# Side-chain swaps in a minibinder against DELTA-sagatoxin-Srs1a

An exposed loop rich in aromatic residues poses two chemical problems at once: a binder must cover its greasy side chains while finding hydrogen-bond partners for its backbone. Such a loop formed the centre of the site on DELTA-sagatoxin-Srs1a, from Ovalentaria. All structures and binding outcomes described here were computed predictions, not experimental measurements.

Target sequence: MPLPTQRKCTVEIQNKSSSLMLCEPLVYVFKGNCESPLPPTLRPTESGSALFIKKVYTTSGSSGIFTYDIVHESSKECKGRLAVMFAVPYDFNIFYNWYAVGIFSKDKQCNDDLYNEMYYGVQDRFIRGKAKGPSLTHKEGEVTIRASMSDSFKPILKLELCDN

Starting minibinder sequence: FAGATEIREFERPDRGATVYALYSGGLFFLASVTATEILAYSFTRDEMIRLFRNEMKRDYDLTDEEVAEAVRLIRAQ

Modelled complex:
């Protein structure tokens, strides 16, 4: 008997920058589990993926955040901390899929406070949207983040790191 | 929902669904109705108020006045 209400969020990350590297991933899971982890590094031109799932036999959905340090590959100079929030609700007919992307200072903690800031808070260092809405573009310094999320109960969240 | 008091109704035309916020038998419900199924989830009064102030407000672009009216109806039950 298949599970009647599978929920998951597949994250696909492309590093399209020429000089920036993503490293030191951290994850905070609000609902669900991280089934396949984030790549430990993504050098210029590299791509990778991660998978977040709901807990089996629950009505909880899949939601959380992850962060990466953004560093200039050659100098190792920190350019900020990428943060990505995703929320895939259990009932997709009542609630919408939401996601957010932002660039914070390197001391920003990957925890429940950051999740609540990106999910509920005033958009300052990040941009938030519904999966059914337009794709997101967030620029900070020399970094551009582009993202989109499928409007489904098993969305693919696509993330691109770009030079400005 | 026979015998239920309707708090608010929402449309999800993208999902072919109508969403209802209801009170019945001491509990509050969010329910979705499509051509093929009805699903409902129960909440306490305080949980329903929090949902209207947060998730429902944001998801359905509710005004402060709309949230206040829903909260008033929830508290009246």
């Amino acid at each position: 008997m298949p599970l009647p209400t599978q929920r998951k969020c597949t994250v696909e990350i492309q590093n399209k920058s020429s000089s920036l590297m993503l490293c030191e991933p951290l994850v905070y899971v609000f609902k669900g589990n991280c089934e396949s982890p984030l790549p430990p590094t993504l050098r210029p031109t590299e791509s990778g993926s991660a998978l977040f799932i709901k807990k089996v036999y629950t009505t909880s959905g899949s939601s959380g955040i992850f962060t990466y340090d953004i560093v200039h590959e050659s100098s190792k100079e920190c350019k900020g901390r990428l943060a990505v929030m995703f929320a895939v609700p259990y009932d997709f007919n009542i609630f919408y899929n939401w996601y957010a992307v932002g660039i914070f200072s390197k001391d920003k903690q990957c925890n429940d406070d950051l999740y609540n800031e990106m999910y509920y808070g005033v958009q300052d260092r990040f941009i938030r949207g519904k999966a059914k809405g337009p794709s997101l573009t967030h620029k900070e310094g020399e970094v551009t983040i582009r993202a989109s999320m499928s409007d489904s109960f098993k969305p693919i969240l696509k993330l691109e790191l770009c030079d400005n | 929902f026979a015998g239920a008091t309707e708090i608010r109704e929402f449309e999800r035309p993208d999902r072919g669904a109508t969403v209802y916020a209801l009170y019945s038998g001491g509990l509050f419900f969010l329910a979705s109705v499509t051509a093929t199924e009805i699903l409902a989830y129960s909440f306490t009064r305080d949980e329903m108020i929090r949902l209207f102030r947060n998730e429902m407000k944001r998801d359905y672009d509710l005004t402060d006045e709309e949230v206040a009216e829903a909260v008033r109806l929830i508290r009246a039950q």

The 77-residue binder set its sheet against target Ile94, within the loop running from Tyr90 to Tyr96. Its helix lay across target Phe95, Tyr96, Trp98, Tyr119 and Tyr120. Each mutant was made from and compared with the reference, the best design up to that point.

## Asn54→Gly

Asn54→Gly, in the binder's helix, was predicted to improve binding and was carried forward. Asparagine had rested against target Tyr120, which glycine hardly reached. Binder Arg58 gained a hydrogen bond to that tyrosine's backbone and binder Asp59 met target Phe95, so removing the side chain may have let the helix settle better.

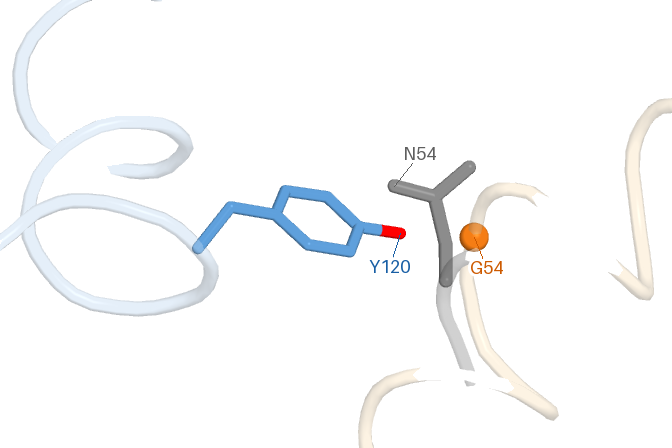
Asn54→Gly beside target Tyr120, with the old side chain gray, the new residue orange and the target blue. Dashes in these pictures mark polar contacts in a single prediction; the text counts only contacts that most of the models share.

## Arg15→Pro and Gly54→Ser

Together, Arg15→Pro and Gly54→Ser were expected to reduce affinity. The loop arginine had contacted target Phe92 and Asn93 and formed a salt bridge with target Asp151, whereas proline only grazed Asn93. Serine leaned on target Tyr120, and the contacts gained with glycine disappeared. Either swap could have been responsible.

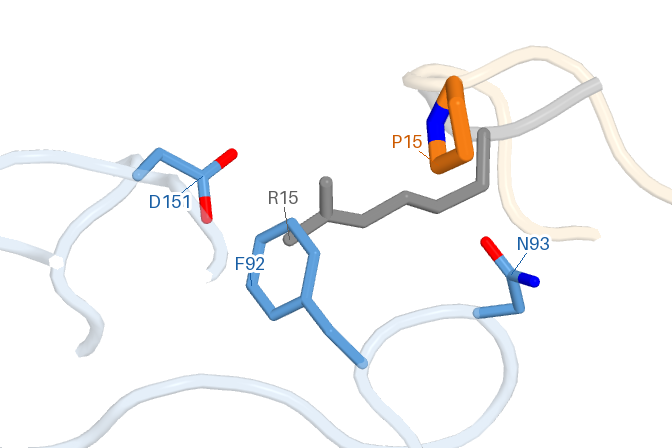
Arg15→Pro with target Phe92, Asn93 and Asp151.

## Arg58→Val

Arg58→Val was predicted to impair binding severely. From the helix, arginine had lain against target Trp98 and Tyr120 and hydrogen-bonded to the target backbone at Tyr119 and Tyr120. The mutant could not be placed reliably, plausibly because valine lacks both the reach and the donor groups.

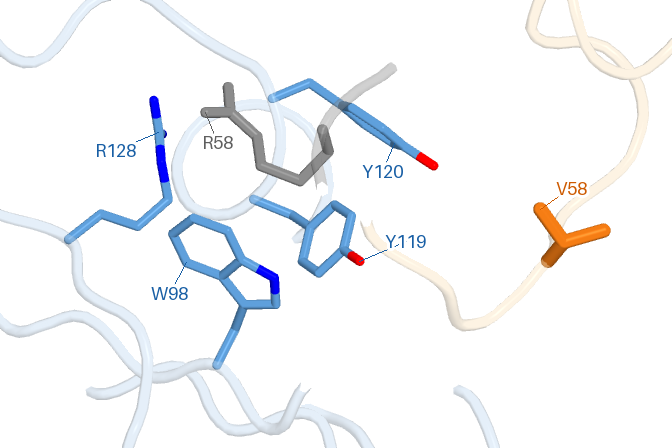
Arg58→Val laid onto the earlier pose, with target Trp98, Tyr119, Tyr120 and Arg128.

## Arg15→Leu

Arg15→Leu left predicted binding about the same and was not kept. Leucine still touched target Asn93 but gave up Phe92 and the Asp151 salt bridge. New contacts from binder Ser32 and Leu39 to target Asn93 may have compensated.

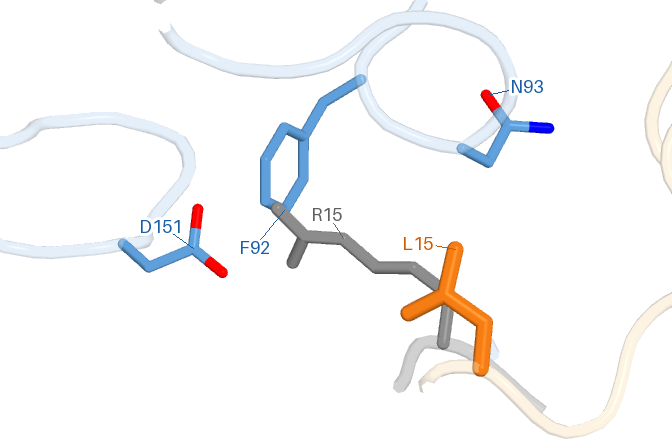
Arg15→Leu with target Phe92, Asn93 and Asp151.

## Glu37→Leu

Glu37→Leu, in the fourth strand, was expected to hurt binding greatly. Glutamate had only brushed target Asn93, yet the mutant had no dependable binding orientation. So marginal a contact did not explain the loss.

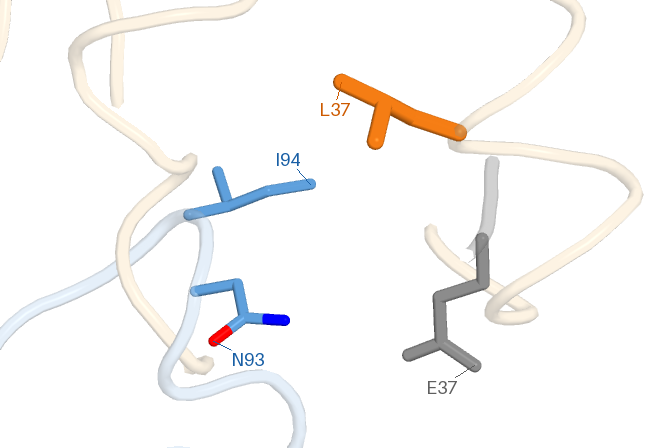
Glu37→Leu laid onto the earlier pose, near target Asn93 and Ile94.

## Val19→Leu

Val19→Leu, in the second strand, was far inferior by the score. Both side chains met target Ile94, but binder Arg12 and Arg15 no longer rested on target Asn93. The extra bulk may have disturbed the seating of the target loop.

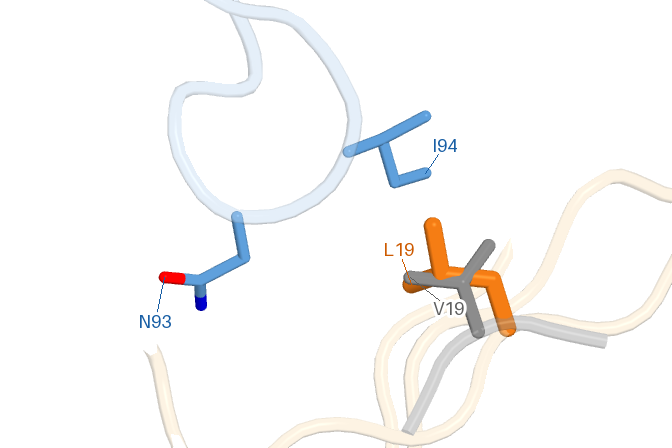
Val19→Leu with target Asn93 and Ile94.

## Val19→Met

Val19→Met was expected to reduce affinity sharply. Valine had fitted against target Ile94, whereas methionine yielded no trustworthy complex. Taken with leucine, this suggested a position suited to a compact, β-branched residue, a shape that also favors strands.

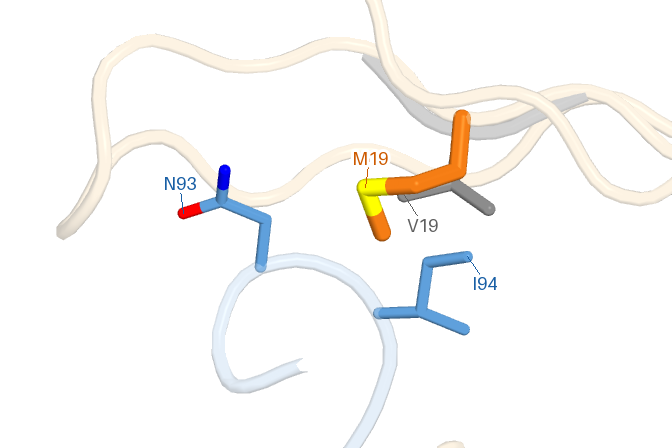
Val19→Met with target Asn93 and Ile94.

## Asp59→Asn

The helix swap Asp59→Asn was expected to enhance affinity and joined Gly54 in the reference. Asparagine preserved the packing against target Phe95 and Tyr96 and the hydrogen bonds to Trp98 and the Tyr96 backbone. Both it and binder Glu55 gained hydrogen bonds to target Tyr119, although its backbone bond to target Lys130 and the bond from binder Arg58 to target Tyr120 were lost. Unlike a carboxylate, an amide can donate hydrogen bonds and costs less to bury, which probably suited these aromatic surroundings.

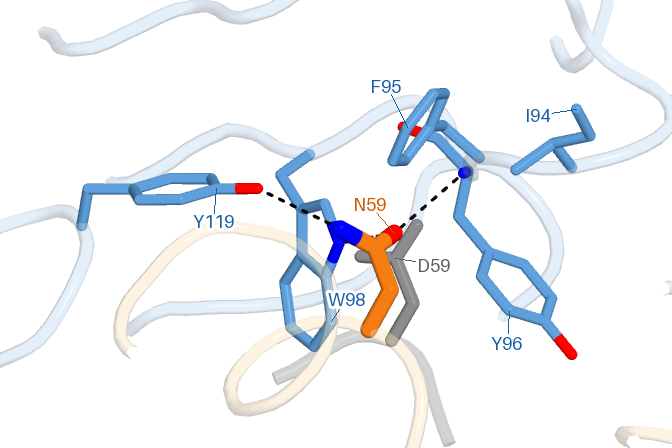
Asp59→Asn with target Ile94, Phe95, Tyr96, Trp98 and Tyr119.

## Arg15→Trp and Leu30→Met

The mutant combining Arg15→Trp and Leu30→Met was predicted to impair binding. Tryptophan added target Leu3 to arginine's contacts, and methionine, in the third strand, stayed on target Ile94. Hydrogen bonds from binder Arg12 to target Tyr96 and binder Tyr41 to target Asp91 vanished, perhaps outweighing the gains, though neither swap was tested alone.

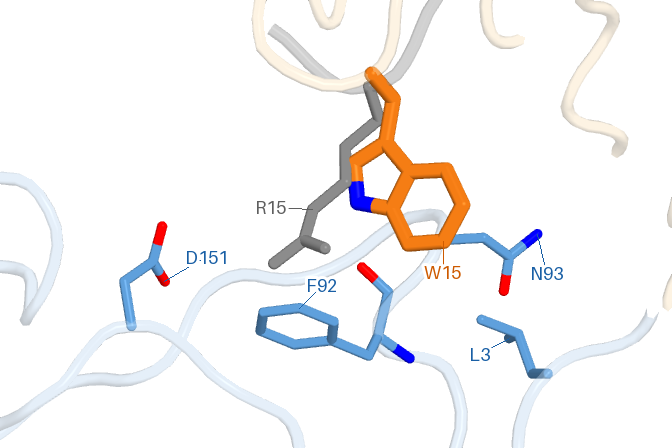
Arg15→Trp with target Leu3, Phe92, Asn93 and Asp151.

## Ala2→Ser

Ala2→Ser made no appreciable difference to predicted binding and was set aside. Neither residue at this binder loop position made lasting contact with the target.

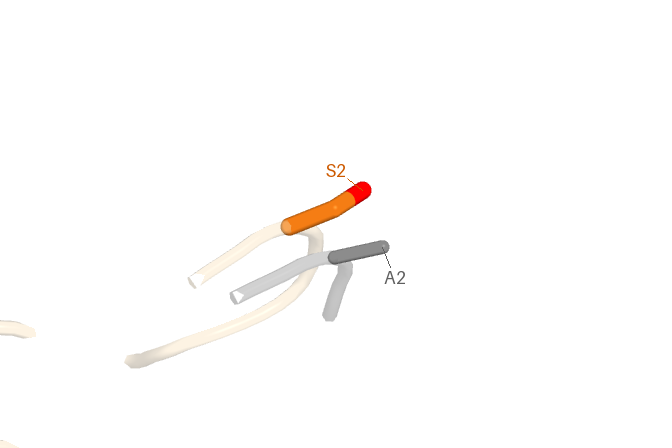
Ala2→Ser, with no target residue close enough to draw.

## Arg15→Ser and Met56→Phe

Arg15→Ser with Met56→Phe was expected to hurt binding badly. Arginine had covered target Phe92 and Asn93, and the helix methionine target Phe95, but the mutant's placement was uncertain. A rigid ring may have fitted poorly where methionine could flex, although serine's share could not be separated.

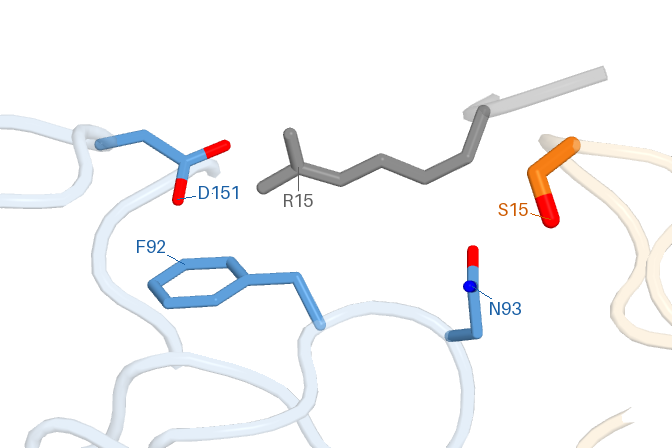
Arg15→Ser with target Phe92, Asn93 and Asp151.

## Tyr41→His

Tyr41→His, in the fourth strand, was inferior by the score. Histidine retained the hydrogen bond to target Asp91 but lost contact with target Ile94, suggesting that tyrosine's larger ring mattered as hydrophobic cover.

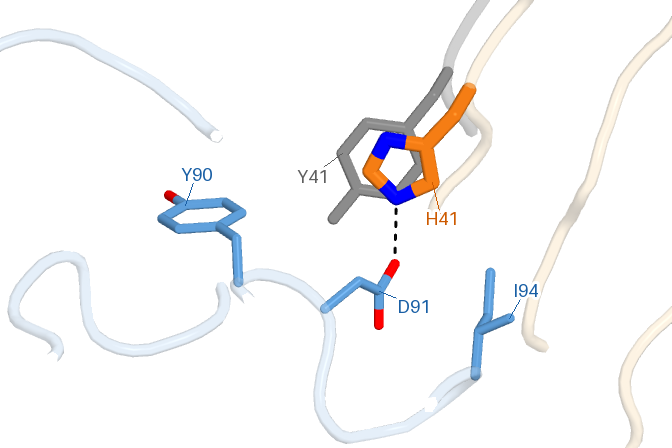
Tyr41→His with target Tyr90, Asp91 and Ile94.

## Asp14→Thr

The loop swap Asp14→Thr was predicted to impair binding greatly. Both residues lay against target Lys132, while binder Arg12 lost its packing on target Asn93. Removing a negative charge beside the lysine, or reshaping the binder loop, might account for the result.

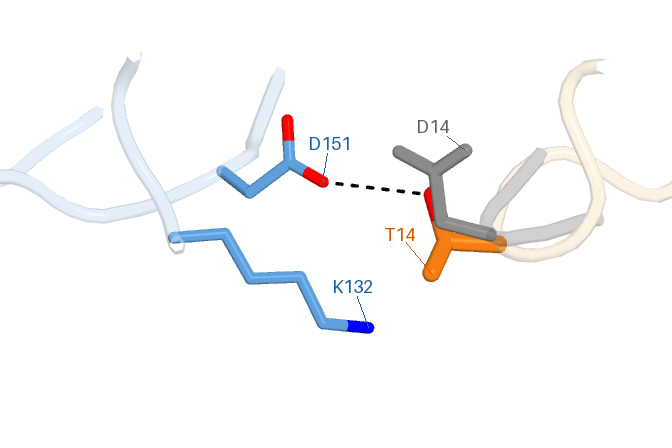
Asp14→Thr with target Lys132 and Asp151, the old binder laid onto the new pose.

## Ala17→Thr

Ala17→Thr, in the second strand, left expected affinity essentially unchanged and was not adopted. Both residues merely skimmed target Asn93. Binder Arg12 and Arg15 lost their packing there, so that loss alone probably did not explain the Val19→Leu or Asp14→Thr outcomes.

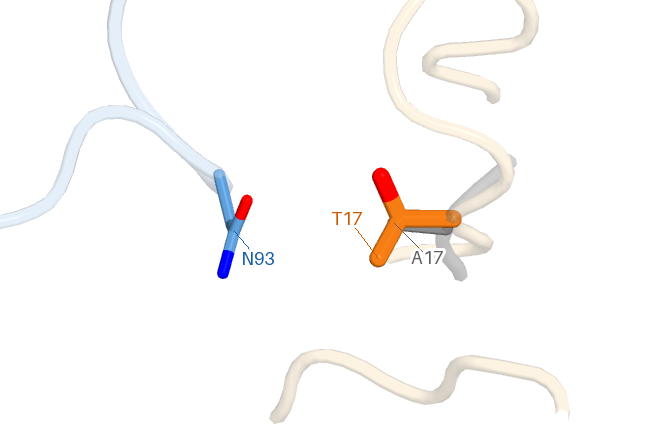
Ala17→Thr near target Asn93.

## Gly54→Arg and Asn59→Asp

Gly54→Arg with the reversion Asn59→Asp was expected to reduce affinity steeply. Arginine pressed against target Tyr120, aspartate lost the hydrogen bond to target Tyr119, and binder Glu55 switched from Tyr119 to Tyr120. Both swaps removed residues favored earlier, so both may have contributed.

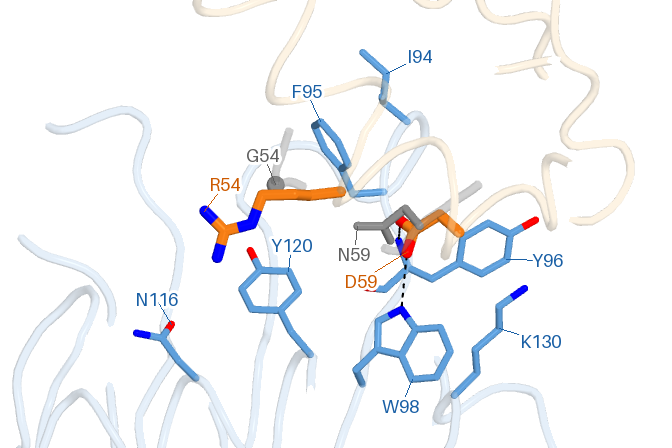
Gly54→Arg and Asn59→Asp amid target residues including Phe95, Tyr96, Trp98, Tyr120 and Lys130.

## Phe29→Tyr and Phe43→His

Phe29→Tyr and Phe43→His were jointly predicted to improve binding, and both entered the reference. These positions in the third and fourth strands had no persistent target contact before or after. The interface therefore offered no explanation, and neither swap could be credited individually.

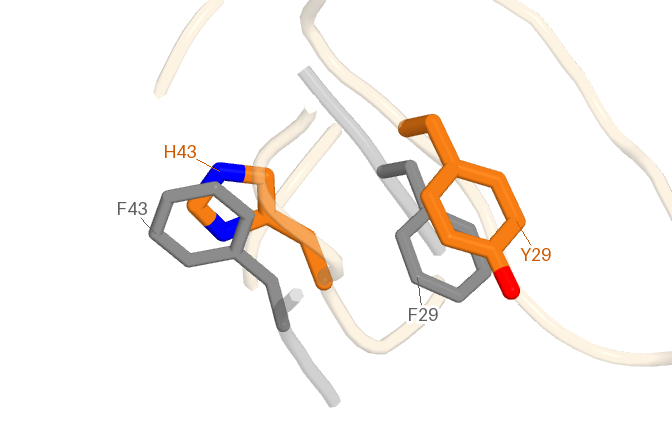
Phe29→Tyr and Phe43→His, with no target residue close enough to draw.

## Leu39→Glu and Tyr60→Arg

The mutant carrying Leu39→Glu and Tyr60→Arg was far inferior by the score. In the sheet, leucine's contact with target Leu3 gave way to a negative charge near target Asp91. In the helix, tyrosine had hydrogen-bonded to the target Ile94 backbone and rested on target Tyr96, both of which arginine scarcely reached. Repulsion and lost aromatic packing were each plausible causes.

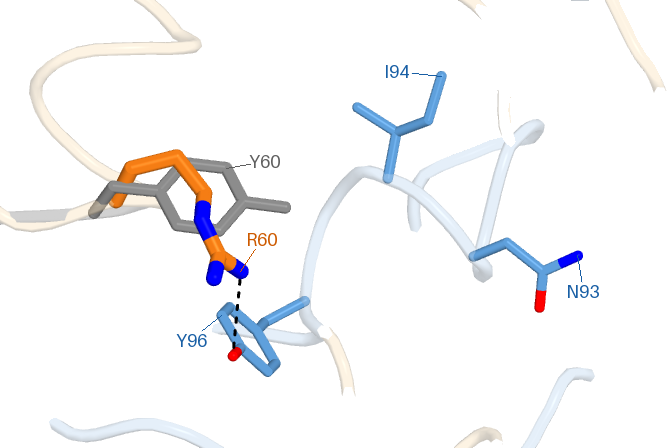
Tyr60→Arg with target Asn93, Ile94 and Tyr96.

## The final design and the target's preferences

The best design carried Asn54→Gly, Asp59→Asn, Phe29→Tyr and Phe43→His. It was predicted to bind far better than the start, with a confidently modelled interface.

Final sequence: FAGATEIREFERPDRGATVYALYSGGLFYLASVTATEILAYSHTRDEMIRLFRGEMKRNYDLTDEEVAEAVRLIRAQ

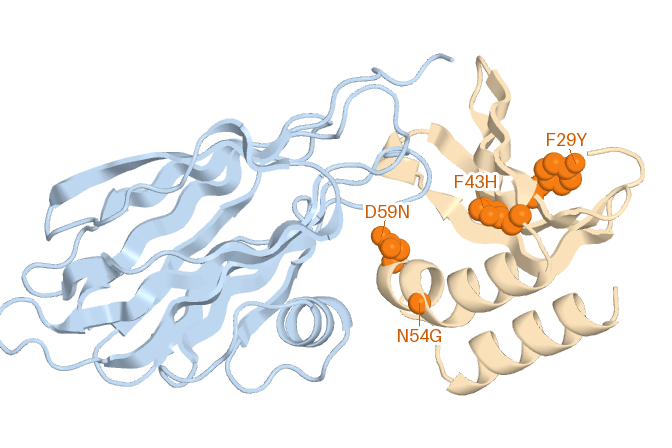
The final complex, with the target pale blue, the binder pale orange and side chains that differ from the start as orange spheres.

The predictions favored close cover of target Ile94 by binder Val19, Leu30, Ser32 and Tyr41, with a compact side chain at 19 and a full tyrosine ring at 41. Binder Arg12 and Tyr60 hydrogen-bonded to the target loop's backbone, while binder Met56 met target Phe95. Facing target Trp98, Tyr119 and Tyr120, the binder helix fared best with glycine at 54, a long arginine at 58 and a neutral amide at 59. Binder position 15 tolerated leucine.

The predictions disfavored enlarging binder Val19, shortening Arg58, or exchanging the acidic Asp14 and Glu37 for the neutral residues tried. On the weaker evidence of paired swaps, they also argued against an aromatic ring at binder position 56, arginine at 60 and an acid facing target Asp91.